# Substitutions in an antibody Fv modelled against sulfur reduction protein DsrE

Target, bacterial DsrE (possibly a single domain): MNVLFIISSDDGETIYNAMRLANVAVKKGDEVRVFMLGKGVLFERAGSEPFDVMGQINQFEGDFYV

Starting Fv: VH: EVQLVESGGGLVQPGGSLRLSCAASGFPSYLKRMSWVRQAPGKGPEWVANIGIIGGGKHYVDSVKGRFTISRDNAKNSLYLQMNSLRAEDTAVYYCARSYDSRRTLYYWGQGTLVTVSS VL: DIQMTQSPSSLSASVGDRVTVTCRASEFIDDDLNWYQQKPGKAPKVLIYAADKLESGVPSRFSGSGSGTDFTLTISSLQPEDFATYYCQQYDSTPLTFGQGTKLEIK

The predicted pose of the binder on its target:
């Protein structure tokens, strides 16, 4: 299945959970694309404990667009 | 046309250092995990390290931990391997590799660069 | 670490023969196995991914089978261009590991 995630939030919990779902979809064999748009381009500073945003992004094996 | 081009190989004495570079070109604008894979003469390939899409999530084979450092510069579409405390058993052709997806994690390969570690 | 053991380590066969290469993982790896072909002086090339899925552009005479720990690569009718070394590789866990290779020589 083809799955598109558009992330336009800089909220750490939101980005974390969206990427966690994206990673689950990849493991299930889906073709996953993630686009960081608007405030989503601020993802590098969005993480906060307990939400490891960068960890979820770095393990992602689909197509990641900034 | 997609390309991966390694450079920085050469002859070095044991205990020495080298920095390998890999230039990626012709790929779509999205990011993928990248790896270094080496192949000693007459041997099969050995995966060395990989790195996540934004520079974290690094993994190494045990034999190089503490000596090698993988890094990437996404603005330059480049991957690096800093090799310190080199040993004779590190002698190999070093390949840069890029994933296609979660099932083809070593899909695109460069031509390789030769590292020779000898006295 | 997951060890990948291939057999045979080398074999000779004639054009038109059916060739079978096996690969065994030291641990359960489900279907997280790829097969590569490598010709002298070249980087490895993916033939089969996810144990049994044929890569685009690879001739249909190549096929893969197996799951868990025991895997097979088959060439149904050997061609002269199939002279190469073949490797299996697991991607279930890091470190990613390859088999020692099977060198296929054409009689």

The site combined helical residues of DsrE (Met54, Ile57, Asn58), strand residues (Glu31, Asp63, Phe64, Tyr65) and loop residues (Phe43, Phe60, Glu61, Gly62). In the starting complex, CDR-H1 lay along the stretch from Glu61 to Tyr65, CDR-H2 met Asn58 and the nearby hydrophobic side chains, and CDR-H3 approached Glu31 and Glu61.

All structures and binding changes were computational predictions, and none was measured experimentally. Antibody residues are marked VH or VL and numbered sequentially along each chain; unmarked residues belong to DsrE. Each mutant was compared with its parent, the best design at that point.

## VH G55Y

Relative to the starting Fv, G55Y was predicted to bind worse. The backbone of VH Gly55, in CDR-H2, had hydrogen-bonded to Asn58, whereas the tyrosine mutant could not be placed reliably on the target. Glycine tolerates backbone angles that other residues disfavor, and this loop may have needed them. The substitution was dropped.

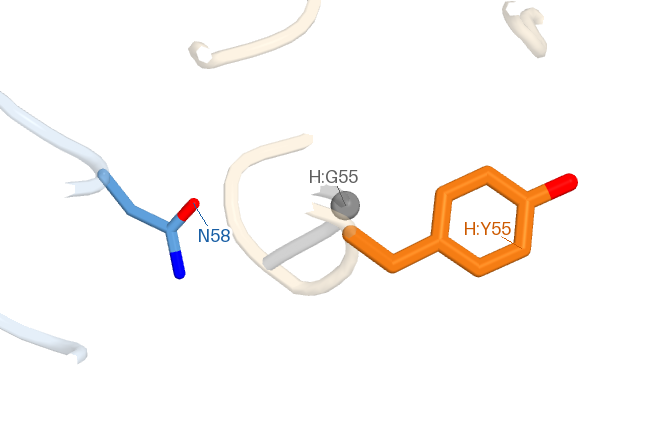
VH G55Y near DsrE Asn58, with the old side chain in gray, the new one in orange and target residues in blue. Only one of the repeated predictions is pictured each time, with dashes for its possible hydrogen bonds; the discussion ignores those that don't recur across predictions.

## VH G55S

The G55S mutant was expected to bind less tightly than the parent and was discarded. Its position on the target was also uncertain, leaving the bond to Asn58 unconfirmed. Because even serine fared poorly, a need for glycine seemed likelier than a problem with tyrosine's bulk alone.

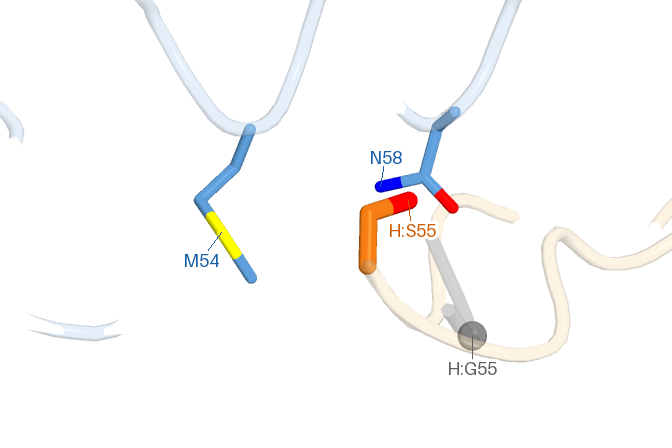
VH G55S overlaid on the parent's pose, with DsrE Met54 and Asn58.

## VH I53W

In the I53W mutant, the predicted interaction was weakened. VH Ile53 had rested against Ile57, Phe60 and Phe64 while its backbone bonded to Asn58. Tryptophan gave no dependable binding geometry, perhaps because its indole was too large for this hydrophobic patch. Isoleucine was retained.

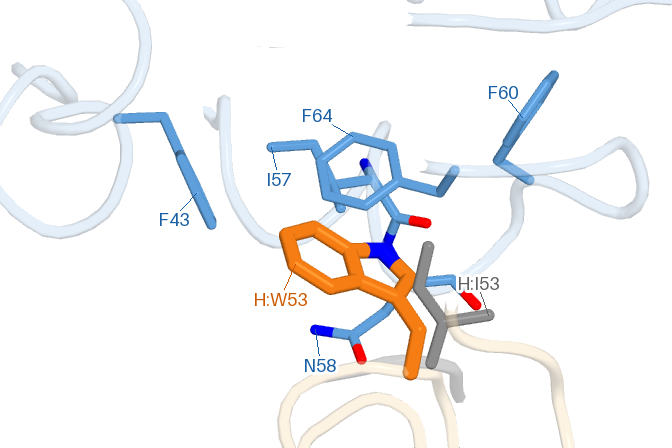
VH I53W overlaid on the parent's pose, with DsrE Phe43, Ile57, Asn58, Phe60 and Phe64.

## VH I54F

Compared with the parent, I54F was predicted to bind better. VH Ile54 had packed against Phe43, Met54, Ile57 and Asn58. Phenylalanine exchanged the Asn58 packing for contact with Phe64 and kept the other partners, along with the backbone hydrogen bond to Asn58. Elsewhere, VH Arg33 gained contact with Phe60, and VH Asp101 with Glu31. The aromatic ring plausibly covered the nonpolar surface more fully. This mutant became the parent.

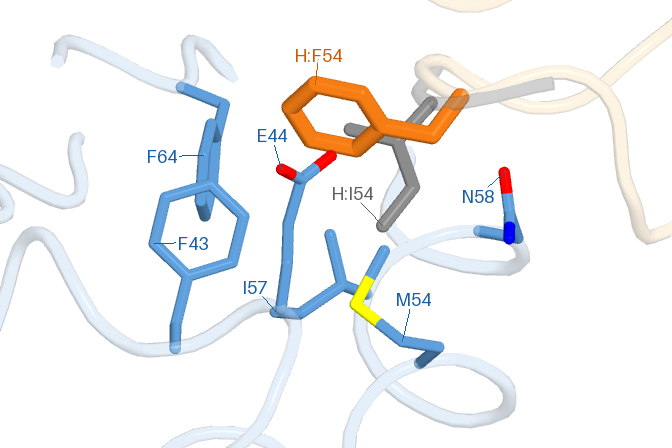
VH I54F with DsrE Phe43, Glu44, Met54, Ile57, Asn58 and Phe64.

## VH G52H

The G52H mutant was expected to bind far less tightly than the parent. VH Gly52 had only grazed Asn58, and with histidine no reliable complex emerged. A glycine with little contact can still provide clearance, and the imidazole may have crowded the neighboring CDR-H2 residues. It was not kept.

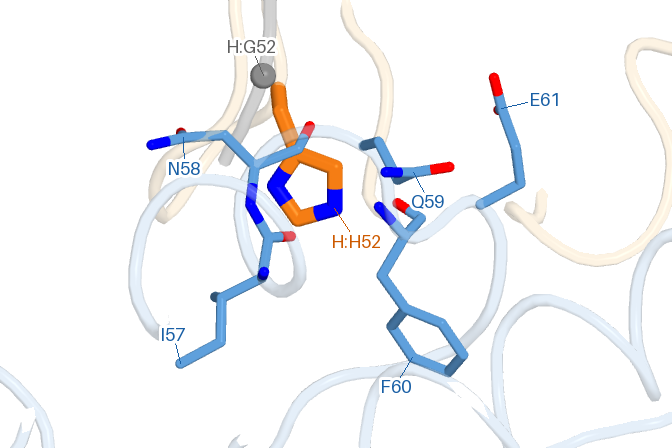
VH G52H overlaid on the parent's pose, with DsrE Ile57, Asn58, Gln59, Phe60 and Glu61.

## VH D101G

With D101G, the modelled interaction was strengthened. VH Asp101, in CDR-H3, had pressed against Glu31, bringing two negative charges together. Glycine only brushed Glu31, Glu61, Gly62 and Asp63, so the gain most likely came from relieving repulsion at an acidic surface. The substitution was carried forward.

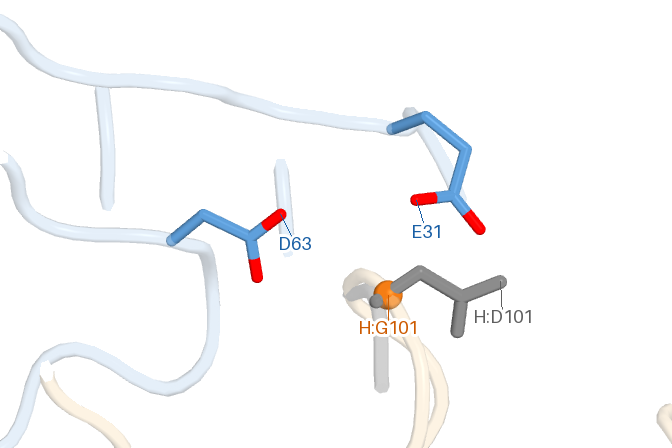
VH D101G with DsrE Glu31 and Asp63.

## VH R33Y

Relative to the parent, R33Y was predicted to bind worse. VH Arg33, in CDR-H1, had hydrogen-bonded to the Asn58 backbone and lain against Phe60 and Glu61. Tyrosine kept only the Glu61 contact. Its neighbor VH Lys32 gained a bond to the Gly62 backbone but lost packing against Asp63. A rigid, neutral ring was apparently a poor replacement for a long, cationic hydrogen-bond donor, and arginine was retained.

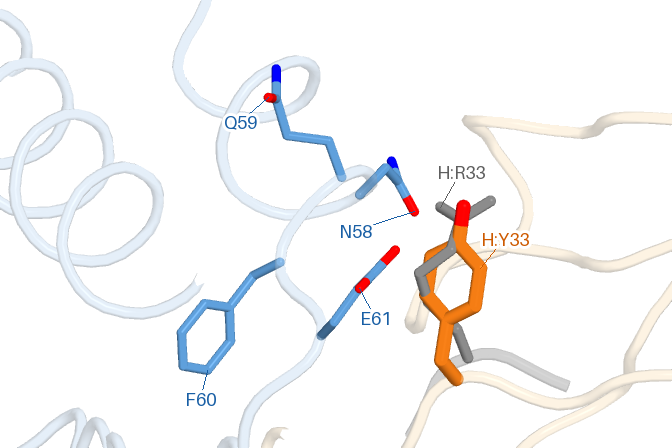
VH R33Y with DsrE Asn58, Gln59, Phe60 and Glu61.

## VH I53P/T105A

The I53P/T105A mutant was expected to bind more tightly than the parent. VH Pro53 packed against Ile57 and Asn58, giving up the isoleucine's Phe64 contact and backbone bond to Asn58. VH position 105 had no persistent contact before or after, although VH Arg104 newly reached Val26. Proline may have stiffened CDR-H2 in a useful shape, but neither substitution was tested alone. Both were carried forward.

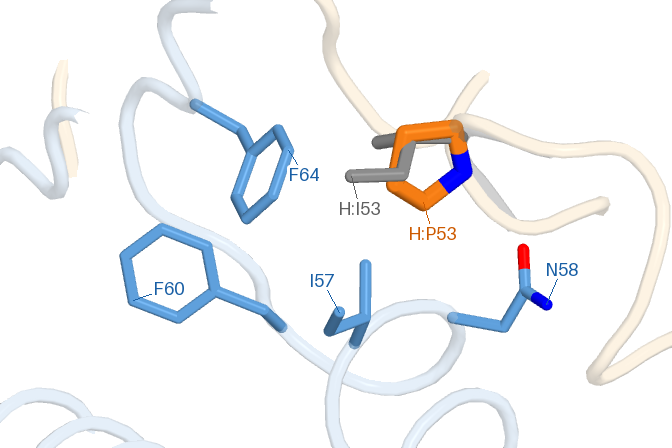
VH I53P with DsrE Ile57, Asn58, Phe60 and Phe64.

## VL D31N

In the D31N mutant, the predicted interaction was essentially preserved. Neither aspartate nor asparagine at this CDR-L1 position made lasting contact with DsrE, consistent with its charge mattering little. The parent was left unchanged.

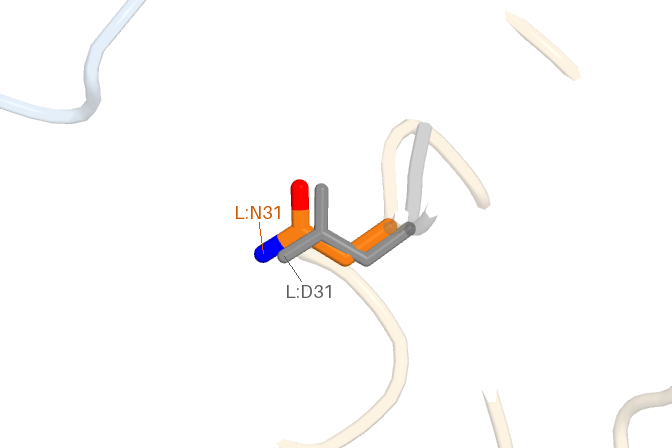
VL D31N, with no DsrE residue near enough to be drawn.

## VH R104W

Compared with the parent, R104W had a lower predicted affinity. VH Arg104 had spanned Val26 and Glu61, whereas tryptophan touched only Glu61. The loss of both reach and positive charge beside a glutamate could explain the decline. Arginine was kept.

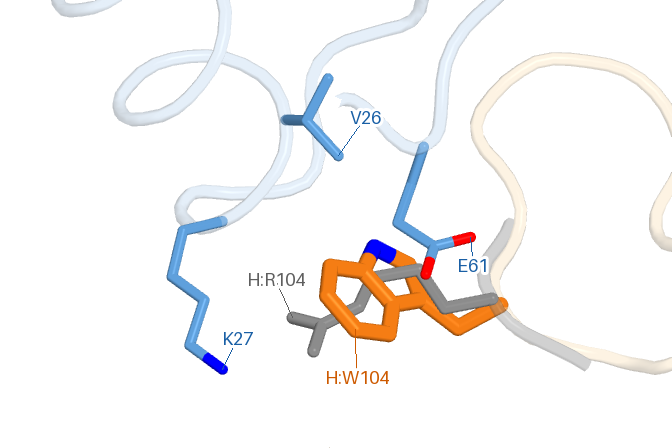
VH R104W with DsrE Val26, Lys27 and Glu61.

## VH G56H

The G56H mutant was expected to bind less tightly than the parent and was set aside. Histidine kept the backbone bond from VH Gly56 to Asn58 and added packing against that residue. CDR-H1 also rearranged. VH Tyr30 left Asp63 and Tyr65, VH Ser29 engaged Tyr65 and the Phe64 backbone, and VH Leu31 traded its backbone bond with Phe64 for packing. These exchanges did not clearly explain the result, although replacing glycine may have strained CDR-H2.

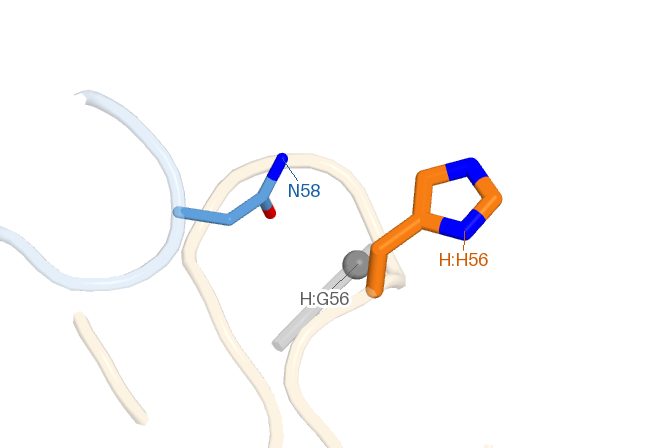
VH G56H with DsrE Asn58.

## VH S99G/Y100K

With S99G/Y100K, the modelled interaction was strengthened, and the mutant became the parent. VH Ser99 had only skimmed Glu61, VH Tyr100 had no stable contact, and neither replacement engaged DsrE steadily. VH Arg104 gained contact with Lys27. In CDR-H1, VH Ser29 bonded to the Phe64 backbone, VH Leu31 switched from backbone bonding to packing against Phe64, and VH Tyr30 released Asp63 and Tyr65.

A similar shift had accompanied G56H, so it was unlikely to explain the gain alone. Altered CDR-H3 flexibility or added positive charge may have helped, but the two substitutions were not separated.

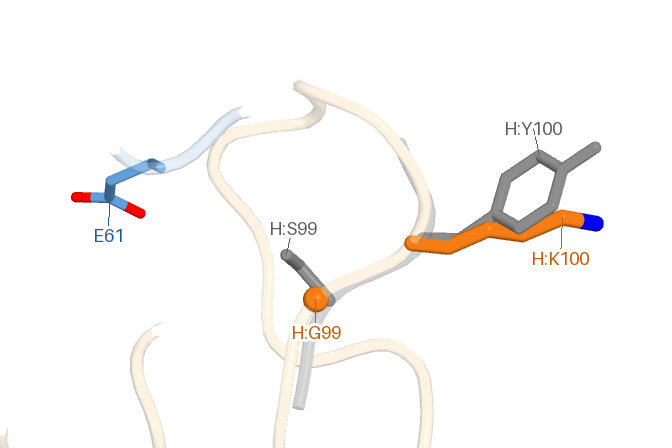
VH S99G/Y100K with DsrE Glu61.

## VH G52Q

Relative to the parent, G52Q was predicted to bind far worse and was discarded. Glutamine packed against Asn58, which glycine had hardly touched, but VH Gly55 lost its bond to that residue. VH Arg33 formed a salt bridge with Glu61 while losing its packing against Phe60 and Glu61. Together with G52H, this suggested that a sizeable side chain here displaced useful neighboring contacts.

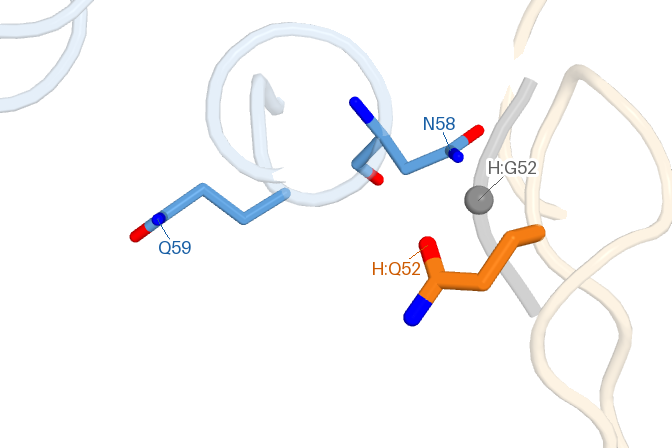
VH G52Q with DsrE Asn58 and Gln59.

## VH S102Y

The S102Y mutant was expected to bind far less tightly than the parent. VH Ser102 had nestled against Val26 and Glu31, bonding through its backbone to Glu31 and through its hydroxyl to the Val32 backbone. Tyrosine contacted only Glu31, by packing and hydrogen bonding, and CDR-H1 reverted to its earlier contacts. The ring probably held the hydroxyl too far out to serve this strand. Serine was retained.

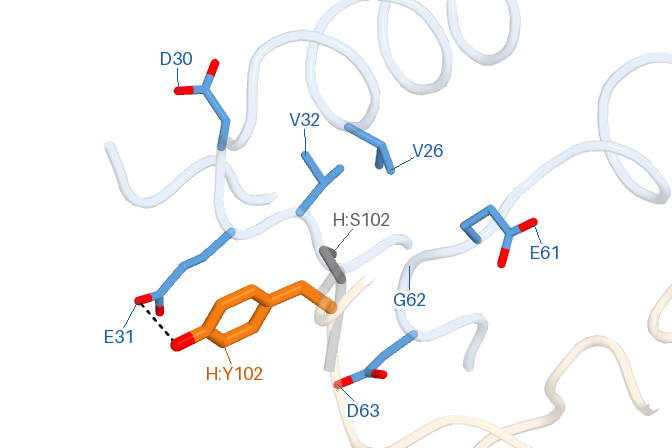
VH S102Y with DsrE Val26, Asp30, Glu31, Val32, Glu61, Gly62 and Asp63.

## VH L31Q

In the L31Q mutant, the predicted interaction was weakened. VH Leu31 had packed against Phe64, whereas glutamine made only a backbone-to-backbone bond with it. VH Ser29 lost its bond to Phe64, and VH Tyr30 returned to Asp63 and Tyr65. A polar amide presumably suited the phenyl ring less well than leucine, which was kept.

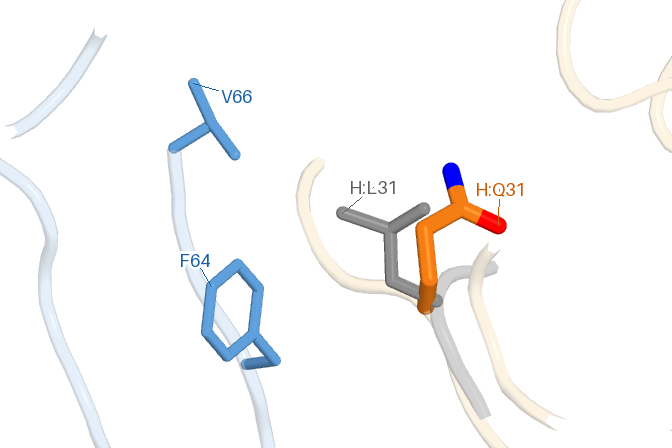
VH L31Q with DsrE Phe64 and Val66.

## VH F54D/G101Y

Compared with the parent, F54D/G101Y was predicted to bind far worse and was not adopted. VH Asp54 touched only Met54, losing Phe43, Ile57, Phe64 and the bond to Asn58. VH Tyr101 packed against Glu31, which glycine had merely brushed, and VH Arg103 formed a salt bridge with it. CDR-H1 largely reverted, and VH Arg33 lost Phe60. A carboxylate on the hydrophobic patch was a plausible liability, but the contribution of each substitution was unresolved.

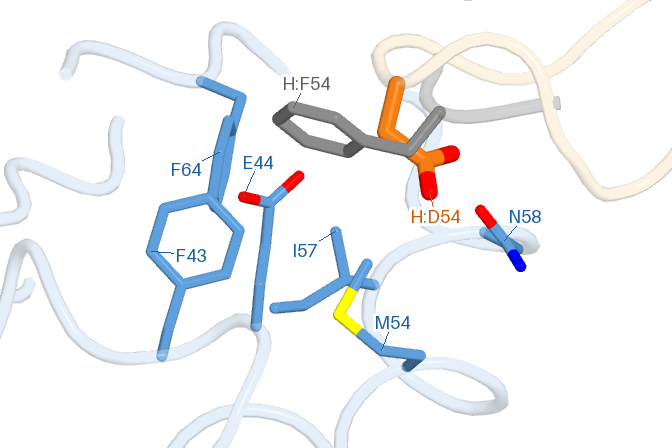
VH F54D with DsrE Phe43, Glu44, Met54, Ile57, Asn58 and Phe64.

## The resulting Fv

The best design overall carried VH I53P/I54F/S99G/Y100K/D101G/T105A. It was predicted to bind far better than the starting Fv, and its interface was modelled with confidence.

Final Fv: VH: EVQLVESGGGLVQPGGSLRLSCAASGFPSYLKRMSWVRQAPGKGPEWVANIGPFGGGKHYVDSVKGRFTISRDNAKNSLYLQMNSLRAEDTAVYYCARGKGSRRALYYWGQGTLVTVSS VL: DIQMTQSPSSLSASVGDRVTVTCRASEFIDDDLNWYQQKPGKAPKVLIYAADKLESGVPSRFSGSGSGTDFTLTISSLQPEDFATYYCQQYDSTPLTFGQGTKLEIK

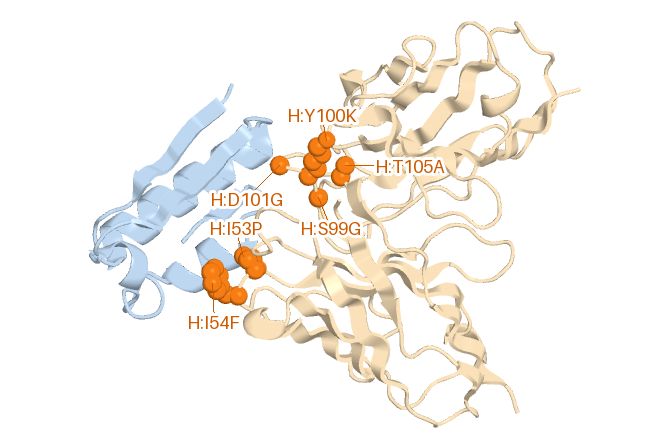
The final complex, with DsrE in pale blue, the Fv in pale orange and side chains differing from the start as orange spheres.

## What the predictions favored at this site

The predictions favored nonpolar side chains on the hydrophobic patch: phenylalanine at VH 54 against Phe43, Met54, Ile57 and Phe64, and leucine at VH 31 against Phe64. Around Asn58 they favored a compact CDR-H2, with glycine at VH 52, 55 and 56 and backbone hydrogen bonds from VH 54 to 56. Proline at VH 53 was supported only in combination with VH T105A.

The acidic surface was best met by basic or small residues. VH Arg33 and VH Arg104 engaged Glu61, glycine at VH 101 avoided repelling Glu31, and VH Ser102 bonded to Glu31 and Val32. Other contacts, not tested by substitution, included salt bridges from VH Lys32 to Asp63 and from VL Asp92 to Lys27, and hydrogen bonds from VH Ser29 to Phe64 and from VL Tyr91 to Glu61.

The predictions disfavored side chains at the CDR-H2 glycines, tryptophan at VH 53, aromatic replacements for VH Arg33, VH Ser102 or VH Arg104, polar groups against the Phe64 ring, and a negative charge beside Glu31.